# Substitutions in a minibinder against the DnaA helix-turn-helix

The target is the DnaA protein helix-turn-helix from Bosea lathyri.

Target sequence: MGLQVNARLQHEIALMAARFRVEPEDIVGRSRLRMAGKARRAVWSRLVTRYPGGAFGIAALAQMFDRTPEAIRRGIEHHRSKRKYWKRPKTRKGKPS

Starting binder sequence: MVGRLIRALERILRERDGERTARAVAELRRFYERNREEVLRQARSEAKLTRVELLFSLAQARLARMGRVERRVPGILRDLRKAFRRIAAN

A model of the two together, with the target as the first chain:
Amino acid sequence: MGLQVNARLQHEIALMAARFRVEPEDIVGRSRLRMAGKARRAVWSRLVTRYPGGAFGIAALAQMFDRTPEAIRRGIEHHRSKRKYWKRPKTRKGKPS
Amino acid sequence: MVGRLIRALERILRERDGERTARAVAELRRFYERNREEVLRQARSEAKLTRVELLFSLAQARLARMGRVERRVPGILRDLRKAFRRIAAN
Repeated sequence: MGLQVNARLQHEIALMAARFRVEPEDIVGRSRLRMAGKARRAVWSRLVTRYPGGAFGIAALAQMFDRTPEAIRRGIEHHRSKRKYWKRPKTRKGKPS
Repeated sequence: MVGRLIRALERILRERDGERTARAVAELRRFYERNREEVLRQARSEAKLTRVELLFSLAQARLARMGRVERRVPGILRDLRKAFRRIAAN
């Protein structure tokens, strides 16, 4: 149980560190780098979405990342909001651009 | 005790010099070994223990990238995983 939680946590951190070109330590810590913040919020959102069932609830993530529950919630909402904009190209309806 | 461990690990991960990092990890390892039972007894949150394990794993990975290995860290990680199982079973 706890072993699976840690493995999933480390996997998502490594994936987002590679994607956003930051160090895993930047995601886990309190780095103020813009890309570290983006990667961190992505990790939170992916953990909540991919592993429903309470192990990565808001309160647990808050303790794991040393944040308030509100900071976790806001970060996830911010990440999901940016993802929506990314998926809506204006010219996508039947016309190549 | 657990909070002290977490803060010490966070300082280690901010250190950029490989020699200072290796020395700090060795000192923290010795602190953990001397206080093992107390650290495990004080750990009542699976999330806090998960953070400790995560921080130790990152420190070990950094040392490995610098060509250095603290041999006792894998044993500490196994200890923490066993403690997680006991807490989760309660």

All structures and binding effects described here are computed, and none has been measured.

## Helices 1 and 3 near the target's Glu25

Were the binder to take on p.Leu13Lys, the predicted result would be weaker binding than that of the starting design, which is the first baseline. Leu13, in binder helix 1, rests against the target's Glu25. Lysine could in principle pair with that acid, but the variant cannot be placed reliably on the target, so the cause is unclear.

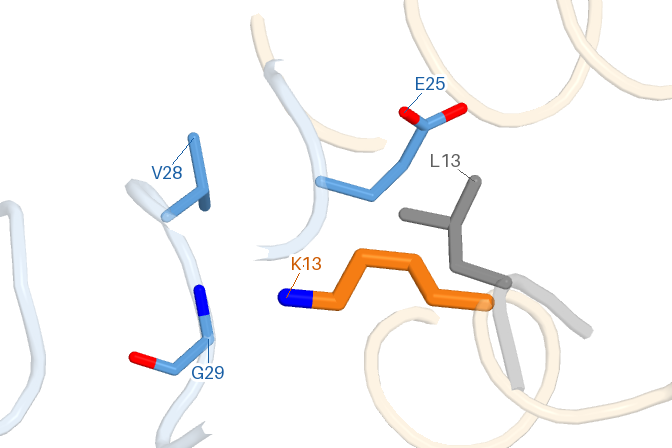
The p.Leu13Lys site with target Glu25, Val28 and Gly29; in the close-ups, old side chains are gray, new ones orange and target residues blue. Throughout, dashed lines are the polar contacts of just the one model drawn; the text goes by what most predictions agree on, which may be fewer bonds.

Once p.Lys48Arg and p.Leu58Gln are made in helix 3, the binder is expected to grip the target more loosely than the baseline does. Lys48 only grazes the target's Gln63, whereas Leu58 lies against its Glu25 and Val28. A polar glutamine may suit that valine poorly, but the variant's pose is uncertain and neither substitution is tested alone.

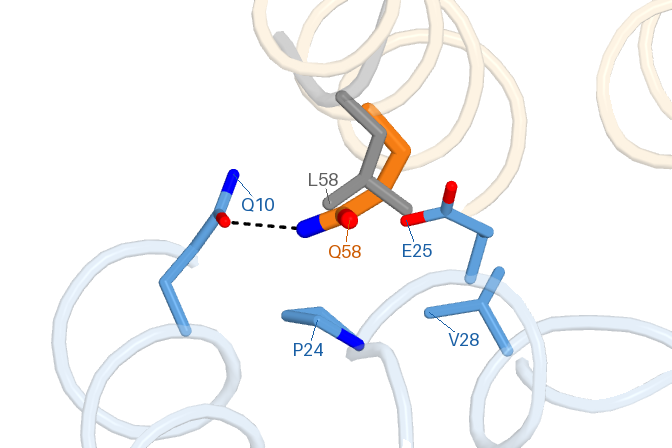
The p.Leu58Gln site with target Gln10, Pro24, Glu25 and Val28.

## The loop and the start of helix 3

The predicted effect of p.Arg44Gly on binding is strongly favorable, and this variant becomes the baseline. Neither residue at this loop position keeps a steady contact with the target. Elsewhere, binder Arg62 gains a salt bridge to target Glu23, and binder Arg72 settles against target Glu23 and Glu25. Binder Leu13 and Arg65 lose their packing and salt bridge, respectively, with target Glu25, and binder Glu53 no longer packs against target Asn6. Glycine's backbone freedom may let the helices seat differently.

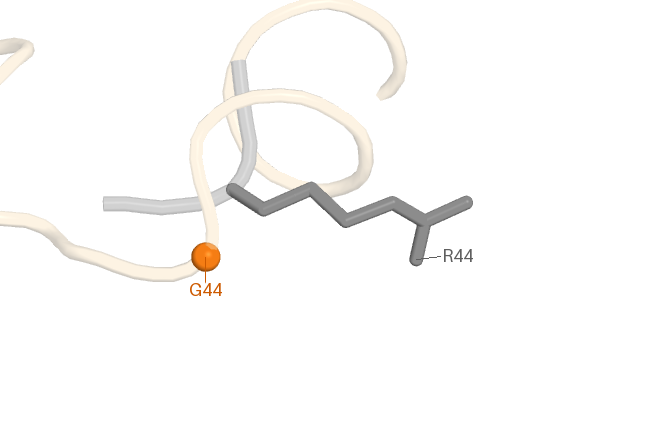
The p.Arg44Gly site, with no target residue near enough to draw.

With p.Ala47Leu and p.Lys48Gln, modelled binding worsens sharply, and the baseline stands. Binder Ala47 nestles against the target's Ala60, Gln63 and Met64, but leucine misses Met64. Binder Lys48 lies along Gln63 in this baseline, while glutamine only brushes it. Binder Arg65 gains a salt bridge to target Glu23, and binder Arg86 leaves target Asp66. Leucine may be too bulky here, although this pair cannot establish that.

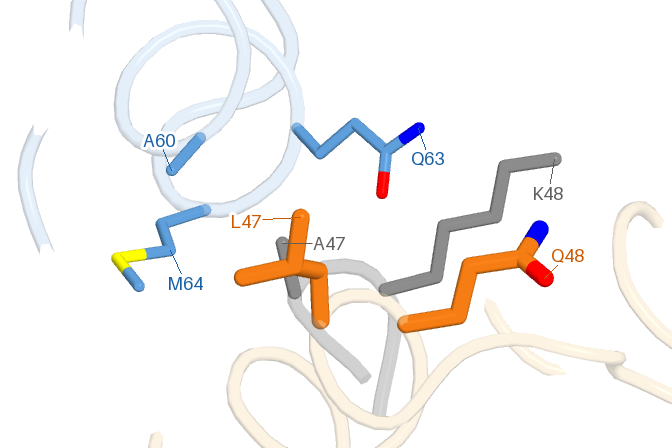
The p.Ala47Leu and p.Lys48Gln sites with target Ala60, Gln63 and Met64.

## The loop region and helix 4

Adopting p.Ser45Asp and p.Ile76Ala would bring a large predicted loss of binding. Ser45, in the binder's loop, hydrogen-bonds to target Gln63, and Ile76, in helix 4, leans on target Glu25. Aspartate adds charge and cannot donate a side-chain hydrogen bond as serine can, while alanine has less reach than isoleucine. Either could matter, but the variant yields no dependable pose.

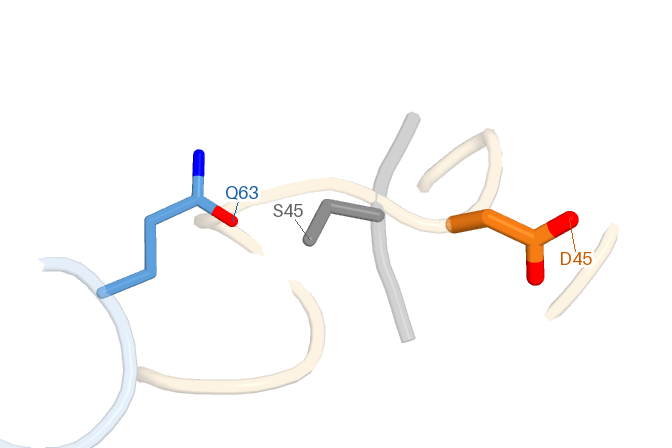
The p.Ser45Asp site with target Gln63, with the variant laid onto the earlier design's pose.

Once p.Asp79Ser is made, the binder is expected to hold the target far more loosely. Asp79, in helix 4, only skims target Gly29, and serine makes no lasting contact. Binder Arg51 loses its hydrogen bond to the backbone of target Val28 and its contact with Asp66, and binder Lys48 leaves target Gln63. Binder Glu10 also approaches the like-charged target Asp66. New contacts from binder Leu13 to target Glu25 and from binder Ser57 to target Gln10 apparently do not compensate. Asp79 may therefore help set the pose indirectly.

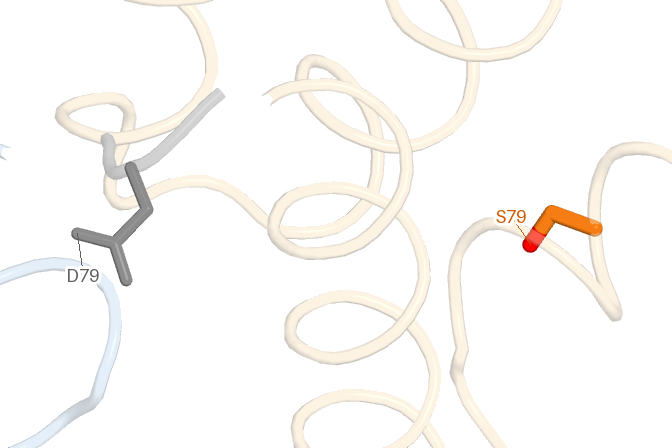
The p.Asp79Ser site, with the old binder laid onto the new pose and no target residue near enough to draw.

For p.Ala47Pro with p.Pro74Val, the computed effect on binding is favorable, and both are carried into the new baseline. Binder Pro47 keeps alanine's contacts with target Ala60, Gln63 and Met64. Position 74, in helix 4, has no steady target contact before or after, and binder Arg86 stops packing against target Asp66. These contacts do not explain the gain. Proline may stiffen the start of helix 3, or removing one may steady helix 4, but the effects are not separated.

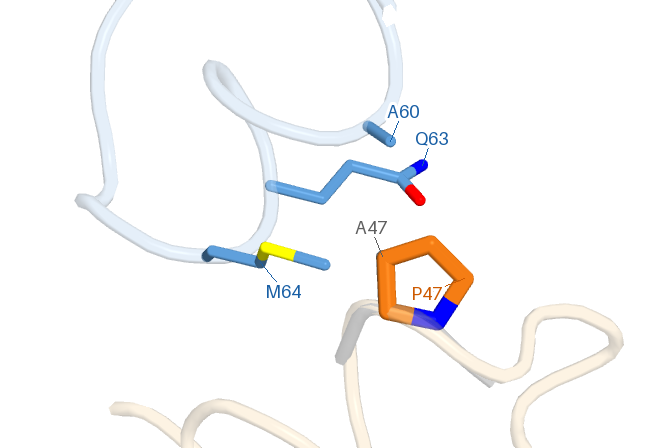
The p.Ala47Pro site with target Ala60, Gln63 and Met64.

## The face of helix 3 and the flanking charges

With p.Leu54Thr and p.Ile76Leu, predicted binding holds about level, and the baseline is retained. Binder Leu54 covers a hydrophobic patch formed by target Leu9, Ile13 and Val28, of which the smaller threonine reaches only Leu9. Binder Leu76 meets target Glu25 as isoleucine does. Full coverage of the patch seems dispensable, at least in this combination.

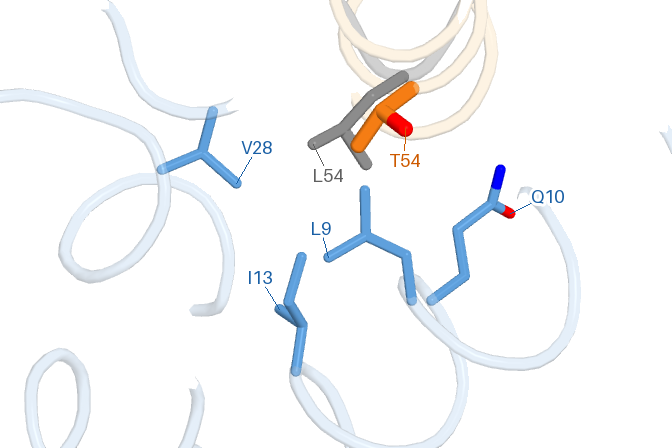
The p.Leu54Thr site with target Leu9, Gln10, Ile13 and Val28.

Were the binder to take on p.Thr50Ser, little change in binding would be predicted, so Thr50 stays. Both residues sit in helix 3 against target Met64, which suggests that threonine's extra methyl group contributes little.

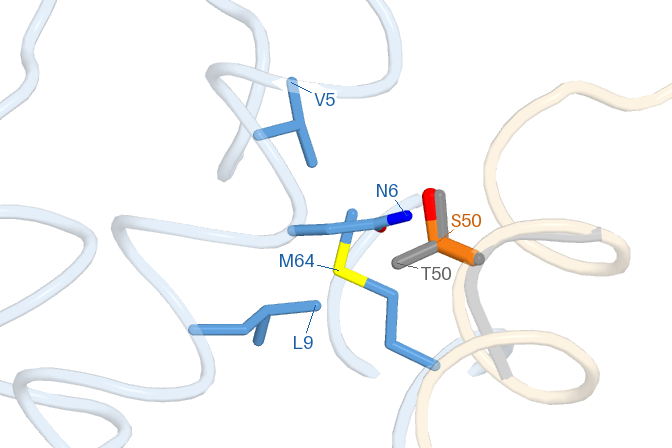
The p.Thr50Ser site with target Val5, Asn6, Leu9 and Met64.

Once p.Ser57Gln and p.Arg86Asp are made, the binder is expected to grip about as tightly as the baseline, and neither is kept. In helix 3, the longer glutamine lies against target Gln10, which serine scarcely reaches. In helix 4, Arg86's salt bridge to target Asp66 gives way to a close approach of like charges. A gain and a loss may cancel, or both positions may matter little.

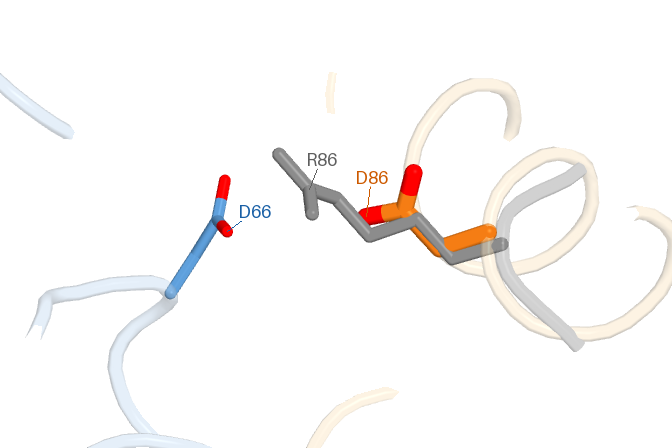
The p.Arg86Asp site with target Asp66.

The predicted effect of p.Glu53Gln with p.Lys82Leu is strongly unfavorable. Binder Glu53 hydrogen-bonds to target Asn6, whereas neutral glutamine only grazes Gly2 and Asn6. Binder Lys82, in helix 4, forms a salt bridge to target Asp66 that leucine cannot replace. Binder Lys48, Arg51 and Arg62 also lose contacts with target Gln63, Asp66 and Glu23, respectively, while binder Leu13, Ser57 and Arg65 gain others. Either lost charge could underlie this rearrangement.

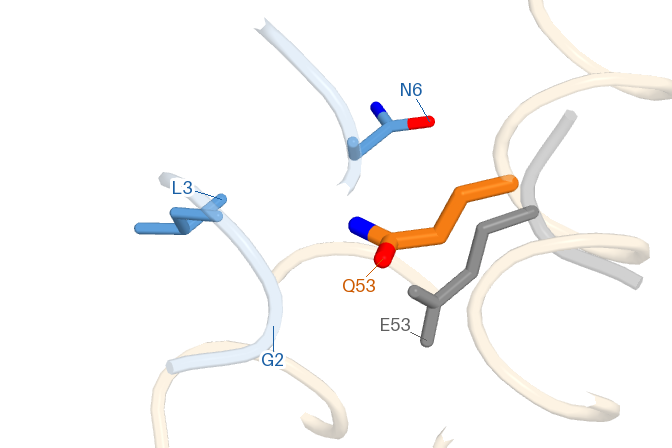
The p.Glu53Gln site with target Gly2, Leu3 and Asn6.

With p.Leu58Phe, modelled binding worsens. Binder Leu58 fits against target Pro24, Glu25 and Val28. Phenylalanine keeps Pro24 and Val28 but trades Glu25 for Ile13, and binder Glu53 loses its hydrogen bond to target Asn6. The larger ring may displace helix 3. Together with the earlier glutamine variant, this suggests that both size and nonpolar character matter here.

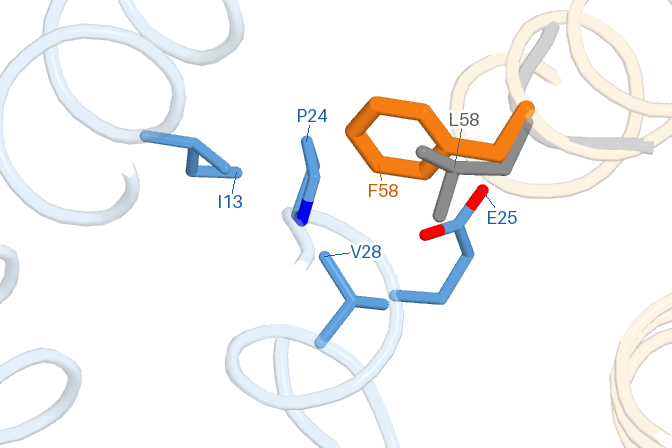
The p.Leu58Phe site with target Ile13, Pro24, Glu25 and Val28.

Introducing p.Thr50Asn would leave predicted binding essentially unchanged, and it is not carried forward. Asparagine keeps the contact with target Met64 and adds a hydrogen bond to target Asn6, while binder Leu54 loses touch with target Leu9. Like serine, it suggests that this position accepts various small polar side chains.

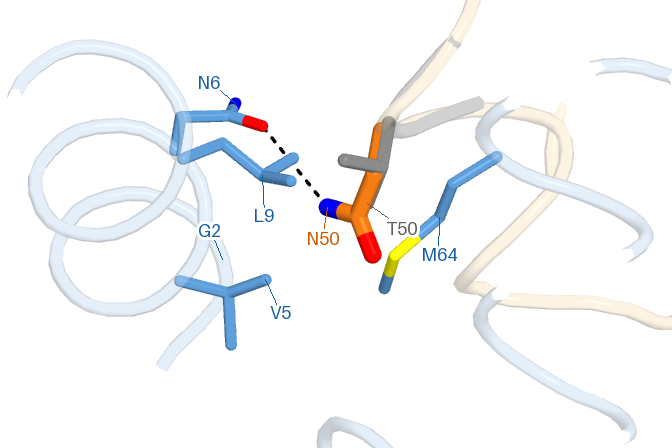
The p.Thr50Asn site with target Gly2, Val5, Asn6, Leu9 and Met64.

Once p.Arg72Met and p.Lys82Met are made in helix 4, the binder is expected to grip far more loosely. Arg72 lies against target Glu23 and Glu25 and forms salt bridges to Glu25 and Asp26, while Lys82 pairs with target Asp66. Neither uncharged methionine holds a steady contact. Binder Arg51, Arg62 and Ile76 lose contacts too, and binder Glu10 nears the like-charged target Asp66. Charge pairing probably anchors this helix, though the share of each residue is unresolved.

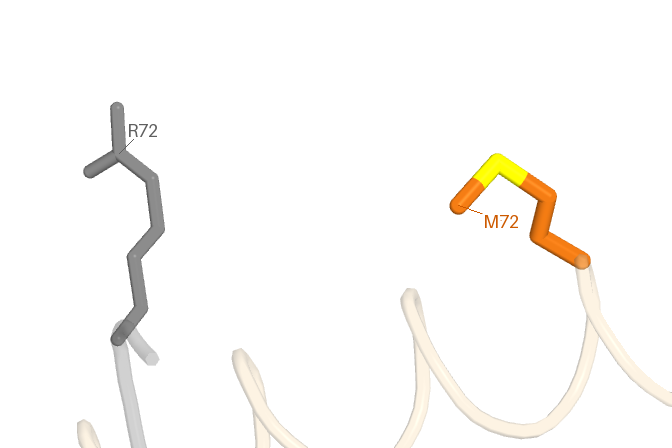
The p.Arg72Met site, with the old binder laid onto the new pose and no target residue near enough to draw.

## The first half of helix 3

The computed effect of p.Glu53Asp with p.Ser57Ala is about neutral, so the baseline remains. Binder Asp53 preserves the hydrogen bond to target Asn6, and Ala57, like serine, only brushes target Gln10. Given the earlier glutamine variant, the acidic group at position 53 may matter more than side-chain length.

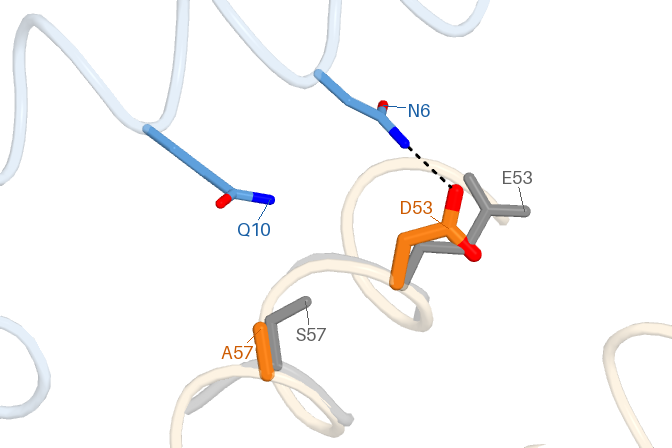
The p.Glu53Asp and p.Ser57Ala sites with target Asn6 and Gln10.

With p.Pro47Leu, predicted binding worsens sharply. Leucine again touches target Ala60 and Gln63 but misses Met64. Binder Lys48 leaves target Gln63 and binder Glu53 loses its bond to target Asn6, although binder Arg62 and Arg65 gain contacts with target Glu25. This single substitution supports the inference that leucine is too large for a site that accommodates alanine and proline.

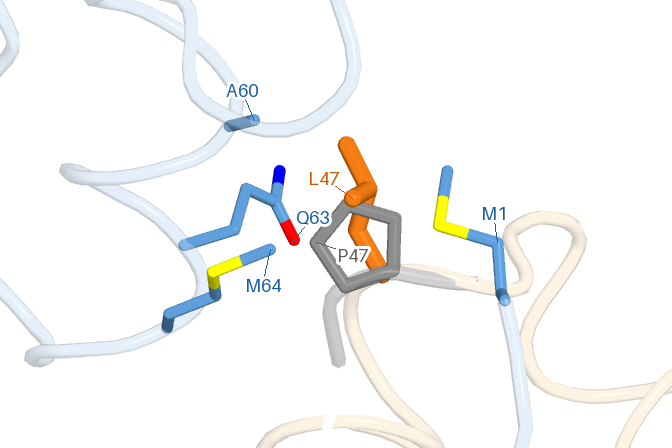
The p.Pro47Leu site with target Met1, Ala60, Gln63 and Met64.

## The resulting interface

The best design carries p.Arg44Gly, p.Ala47Pro and p.Pro74Val. It is predicted to bind far better than the starting design, and its modelled interface is confident.

Final binder sequence: MVGRLIRALERILRERDGERTARAVAELRRFYERNREEVLRQAGSEPKLTRVELLFSLAQARLARMGRVERRVVGILRDLRKAFRRIAAN

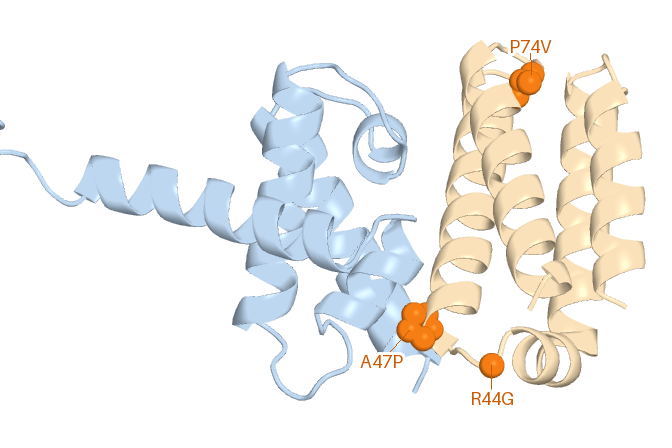
The whole final complex, with the target pale blue, the binder pale orange and side chains that differ from the start as orange spheres.

The predictions favor a binder whose helix 3 presents a compact residue at position 47, proline or alanine, to target Ala60, Gln63 and Met64, and a leucine at position 58 to target Pro24, Glu25 and Val28. Glycine is preferred to arginine at loop position 44. Binder Ser45 and Lys48 meet target Gln63, and binder Arg51 hydrogen-bonds to the backbone of target Met64. An acid at binder position 53 suits target Asn6.

The target's acids appear to call for positive partners: binder Arg62 and Arg72 for the cluster of Glu23, Glu25 and Asp26, and binder Lys82 for Asp66. The evidence for Arg72 and Lys82 comes from paired substitutions, and Arg62 is not varied. Binder positions 50, 54, 57 and 86 tolerate the replacements tried, as does position 76 with leucine, though only position 50 is varied alone.

The predictions argue against leucine at binder position 47, phenylalanine or possibly glutamine at 58, lysine at 13, and stripping the positive charges from 72 and 82. They also favor keeping binder Asp79, even though it makes almost no direct contact with the target.